Side-chain requirements for a nanobody against DNA protection during starvation protein

The site considered here on DNA protection during starvation protein poses a mixed chemical problem. Its helices expose small and nonpolar side chains, while acidic residues lie among them and in an adjoining loop. A binder must cover the nonpolar surface without depriving those carboxylates of polar partners. All structures and binding changes described here come from computation, and none has been measured in the laboratory.

The target sequence is: MSNAETITATSVDPTVAAGAAQFLTPVVLGLQALTLNGKQAHWHVRGANFVGVHELLDVIVDHAGDFADTAAERIVALGLPIDARASVVAEKAGATQVPAGFTKSDELVRAVIADIDAVLVDVKAAVEGLDEIDLTSQDVAIEIQRGLEKDRWFLVSHIAA

The starting nanobody sequence is: EVQLVESGGGLVQPGGSLRLSCVGSGRDISKYTMGWYRQAPGQEPEFLARIITPRFTEYADSVKGRFTISRDLAKSTVYLQMDYLKPEDTAVYYCNANRLGIEREAWGQGTQVTVSS

Residues are numbered sequentially along each chain, not by an antibody convention. Each step is compared with the parent sequence, the best design up to that point.

The first step, K31L, replaces a CDR1 lysine that forms a salt bridge with target Asp131. Predicted affinity decreases, and the starting sequence remains the parent. The variant cannot be placed reliably on the target, so its contacts are unknown, but leucine has no charge to offer the aspartate, a likely cause.

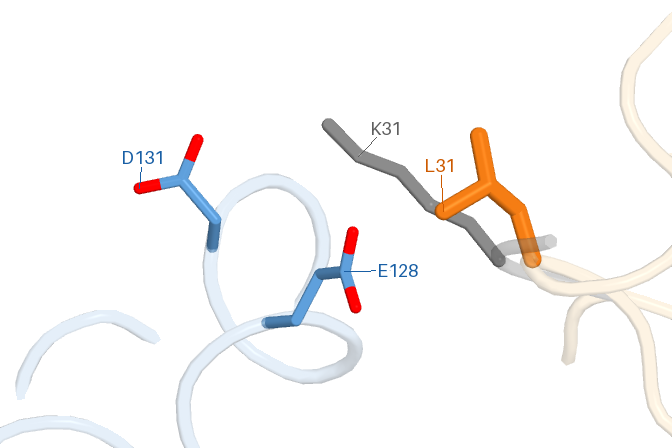
K31L beside target Glu128 and Asp131, with the old side chain in gray, the new one in orange and target residues in blue. The close-ups each come from a single predicted structure, whose polar contacts are dashed; the text goes by what most predictions agree on, which may be fewer bonds.

R55M alters CDR2, where the arginine hydrogen-bonds to the backbone of target Ala93 and Ala118, lies against Ala118, Val121 and Asp122, and pairs with the Asp122 carboxylate. The substitution is computed to be unfavorable and is dropped. No dependable binding geometry emerges. Methionine preserves a long, flexible chain, which suggests that the missing guanidinium group is what matters.

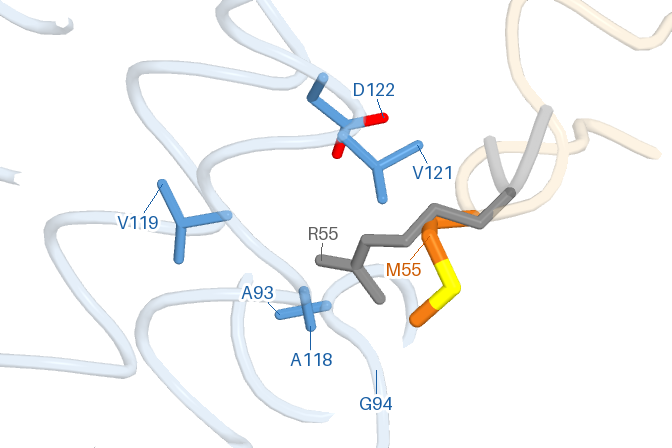
R55M with target Ala93, Ala118, Val121 and Asp122.

In CDR3, G101W replaces a glycine that only grazes target Thr15, Val16, Gly19 and Ile133. Predicted affinity falls, so glycine stays. The modelled complex is uncertain; an indole may be too large for this space, or the loop may need glycine's backbone freedom.

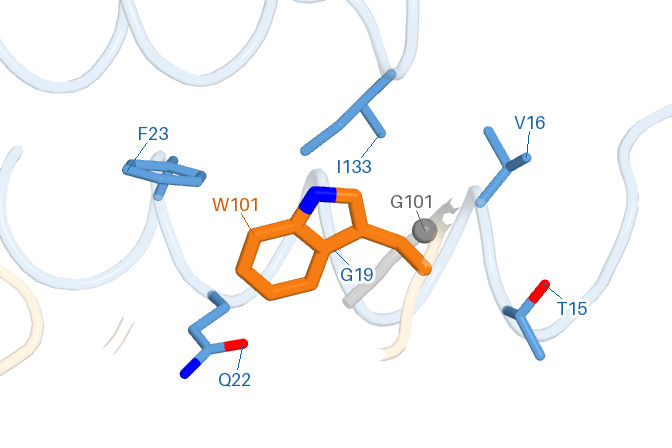
G101W near target Thr15, Val16, Gly19 and Ile133.

K31Y returns to the lysine paired with target Asp131. This too is computed to be unfavorable, leaving the parent unchanged. The orientation of the variant is unresolved, but a neutral hydroxyl appears to be an inadequate replacement for a positive charge.

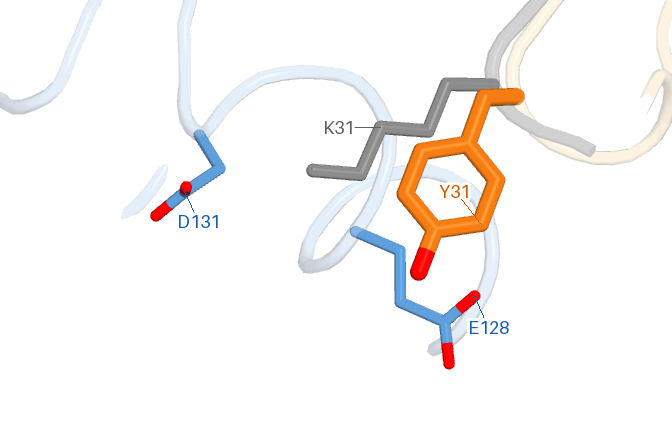
K31Y with target Glu128 and Asp131.

T53N changes a CDR2 threonine that hydrogen-bonds to target Asp122 and rests against both it and Ala125. The result is a decrease in predicted affinity, and threonine is retained. No trustworthy arrangement is obtained. Asparagine can also donate hydrogen bonds, so the compact shape and reach of threonine probably count as well.

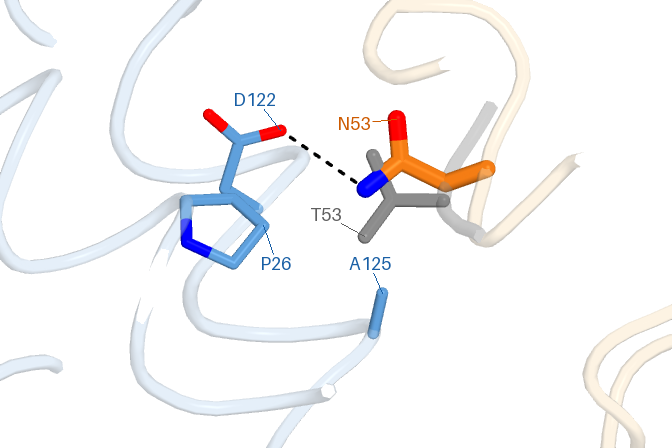
T53N with target Pro26, Asp122 and Ala125.

F56V substitutes the CDR2 phenylalanine lying against target Pro26, Leu29 and Lys92. Predicted affinity decreases and the variant is set aside. Its position on the target is unclear, though valine is plausibly too short to span a patch that an aromatic ring covers.

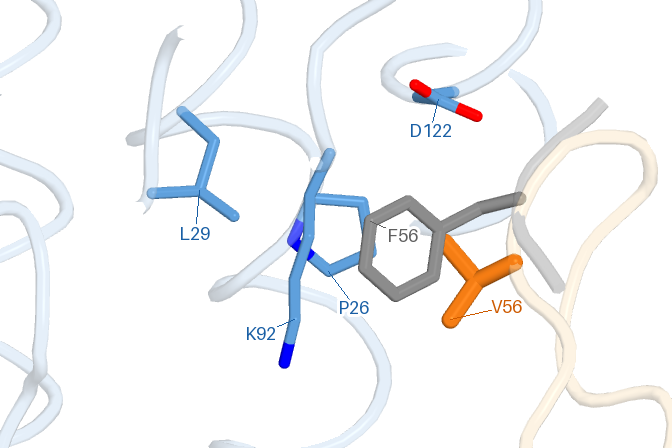
F56V with target Pro26, Leu29 and Lys92.

R99Y+L100W changes two neighbors in CDR3. The arginine hydrogen-bonds to the backbone of target Gly129 and Asp131 and forms a salt bridge with Glu132, while the leucine covers target Ala18 and Gly19. The pair is computed to be unfavorable, and neither substitution is kept. With no reliable structure, this step cannot separate lost polar contacts from added bulk.

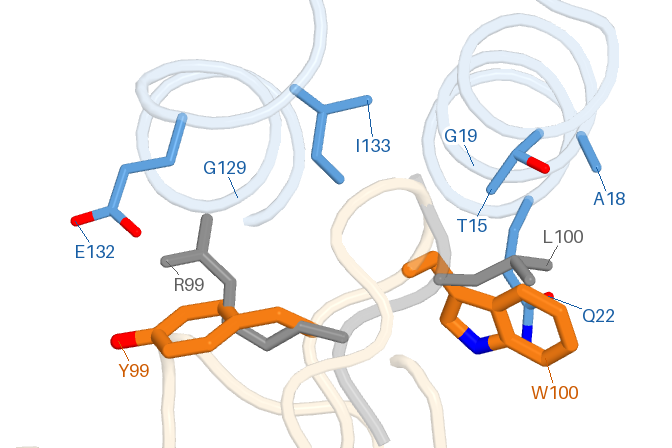
R99Y+L100W with target Ala18, Gly19, Gly129 and Glu132.

L100R alone replaces the same leucine over target Ala18 and Gly19. Predicted affinity increases, and this variant becomes the parent sequence. The arginine still touches Ala18 but makes no salt bridge, so its contacts do not explain the gain. A general attraction to the acidic target is one possibility.

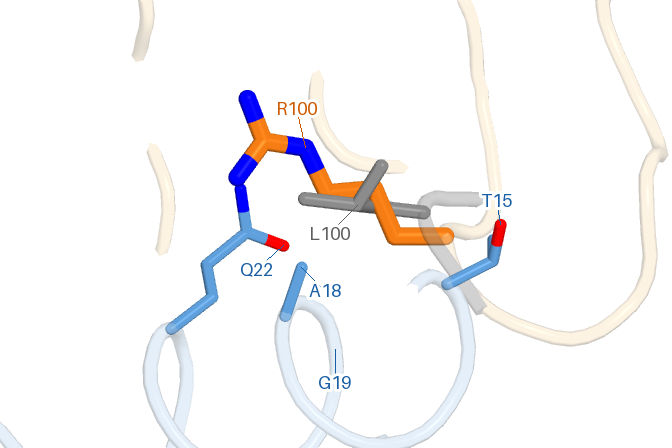
L100R with target Thr15, Ala18, Gly19 and Gln22.

On this parent, R99I replaces the arginine that engages target Gly129, Asp131 and Glu132. Predicted affinity drops sharply, so Arg99 stays. The variant has no well-defined placement. Isoleucine's side chain can supply neither hydrogen bonds nor charge, and probably leaves this polar loop without a partner.

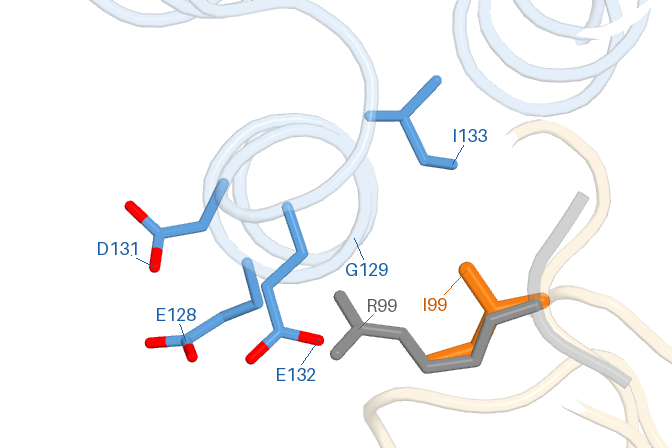
R99I with target Gly129, Asp131 and Glu132.

F56Y+I102L combines substitutions at the CDR2 ring against target Pro26, Leu29 and Lys92 and at a CDR3 isoleucine against target Glu132 and Ile133. Together they are computed to be favorable, and both join Arg100 in the parent sequence. Each new side chain touches the same residues as its predecessor. A subtly better fit is conceivable, but the contacts do not show why, and neither substitution can be credited individually.

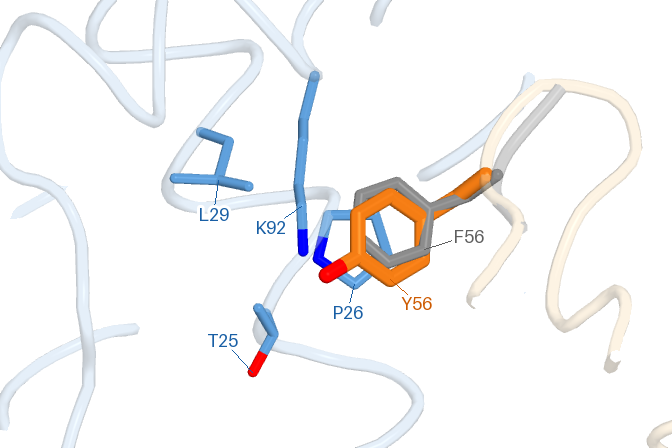
F56Y with target Thr25, Pro26, Leu29 and Lys92.

I52K+T53A acts on adjacent CDR2 residues. The isoleucine sits against target Gln22 and Phe23; the threonine now touches target Pro26 as well as Asp122 and Ala125, and keeps its hydrogen bond to Asp122. A large decrease in predicted affinity follows, and the pair is discarded. The complex is poorly determined. Placing a charge against phenylalanine and removing the hydroxyl could each be costly, but their shares are unknown.

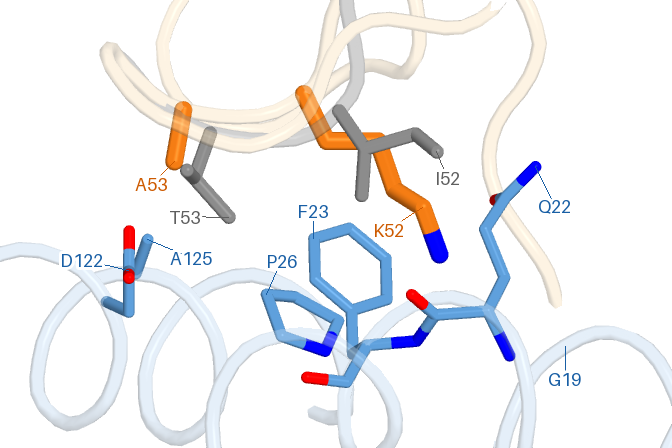
I52K+T53A laid onto the parent's pose, with target Gln22, Phe23, Asp122 and Ala125.

R99Y, now made alone, again removes the arginine's bonds to target Gly129, Asp131 and Glu132. It is computed to be strongly unfavorable and is not adopted. Its contacts cannot be assigned, but the parallel with isoleucine points to a need for arginine's charge and multiple hydrogen-bond donors. Tyrosine here may have been enough to account for the loss with R99Y+L100W, although that step used a different parent.

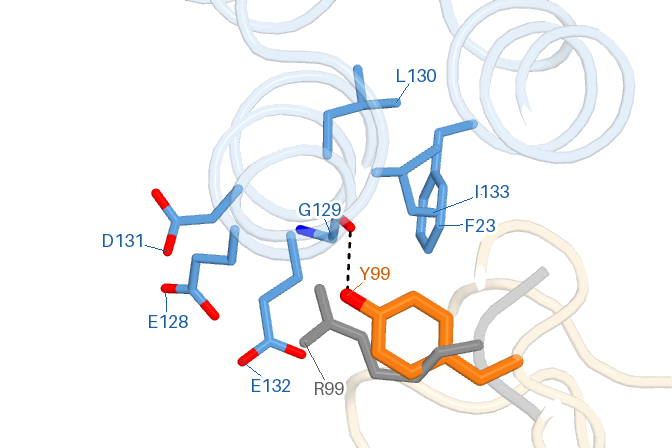
R99Y with target Gly129, Asp131, Glu132 and Ile133.

K31G removes the lysine side chain, which in this parent lies along target Glu128 while pairing with Asp131. Predicted affinity decreases greatly, and lysine is kept. Glycine only brushes target Phe23, Glu128 and Gly129. Binder Ser30 gains a hydrogen bond to target Glu128, but binder Arg55 loses contact with target Val121, and binder Arg99 loses its salt bridge to target Glu132. The lysine may therefore help seat the whole interface, and all three replacements are consistent with a need for its charge.

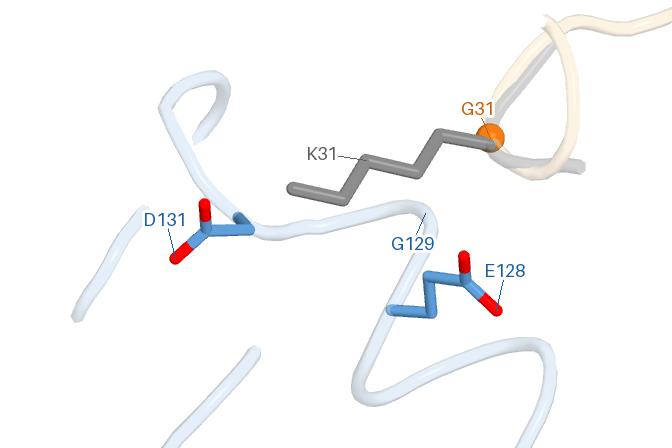
K31G with target Glu128, Gly129 and Asp131.

T53K replaces the threonine set among target Pro26, Asp122 and Ala125. The substitution is computed to be highly unfavorable, so the parent stands. No credible binding mode is found. Although lysine could in principle pair with Asp122, it is probably too long for this space, in keeping with the shape requirement suggested by asparagine.

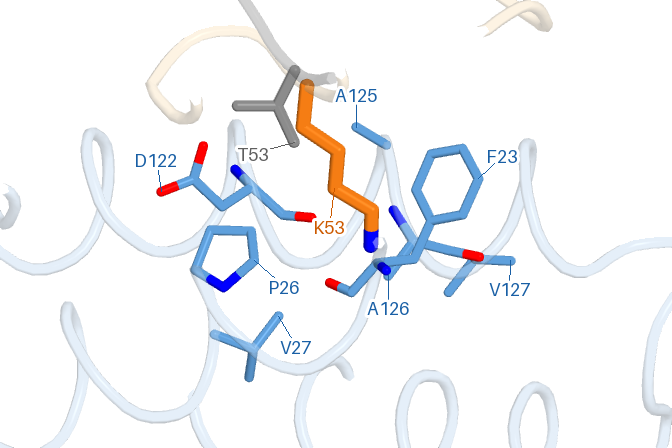
T53K laid onto the parent's pose, with target Pro26, Asp122 and Ala125.

I29F changes a CDR1 isoleucine that has no persistent contact with the target. Predicted affinity increases, and the substitution is carried forward. Phenylalanine makes no lasting contact either, so the interface offers no direct explanation. It may support the loop that presents binder Lys31.

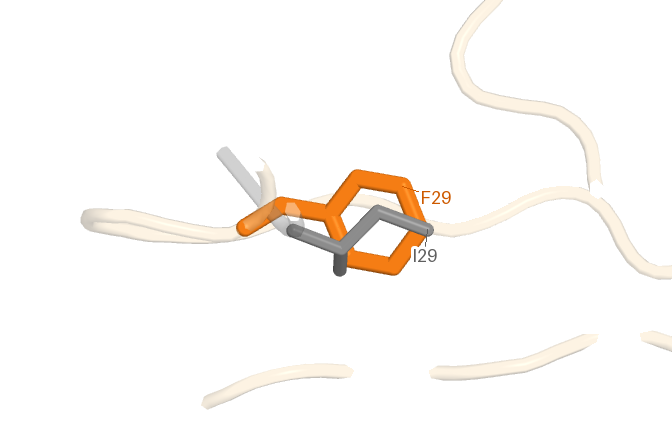
I29F, with no target residue close enough to be drawn.

The best design overall is I29F+F56Y+L100R+I102L, with a confidently modelled interface and a predicted affinity far above that of the starting nanobody.

Its sequence is: EVQLVESGGGLVQPGGSLRLSCVGSGRDFSKYTMGWYRQAPGQEPEFLARIITPRYTEYADSVKGRFTISRDLAKSTVYLQMDYLKPEDTAVYYCNANRRGLEREAWGQGTQVTVSS

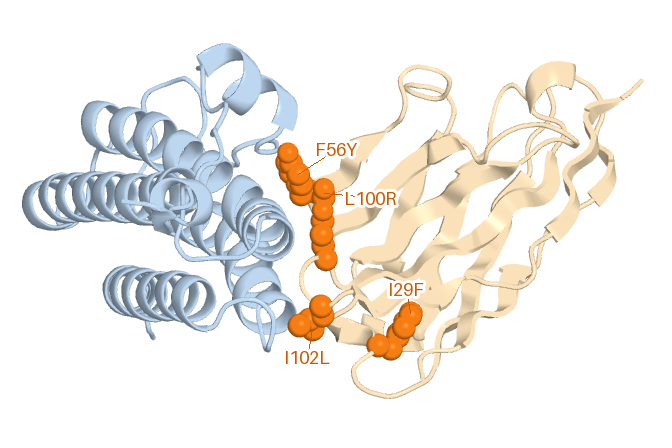
The final complex, with the target in pale blue, the binder in pale orange and side chains that differ from the start as orange spheres.

Against this target, the predictions favor three positively charged binder residues: Lys31 at target Asp131, Arg55 at target Asp122 and the nearby backbone, and Arg99 at target Glu132 and its loop. Between them, they favor a compact hydroxyl-bearing threonine at binder position 53, an aromatic ring at 56 over target Pro26, Leu29 and Lys92, and glycine over tryptophan at 101. Binder Ile52 and Leu102 provide nonpolar cover for target Phe23 and Ile133, respectively, though neither position is varied alone. Arginine at 100 and phenylalanine at 29 are preferred for reasons the contacts leave open. In the final model, target Glu132 also pairs with binder Arg104 and lies near the like charge of binder Asp28, but neither position is tested. The predictions argue against neutralizing any of the three charged anchors, shrinking the ring at 56, or enlarging the residues at 53 and 101, even when the added side chain carries a complementary charge, as lysine does at 53.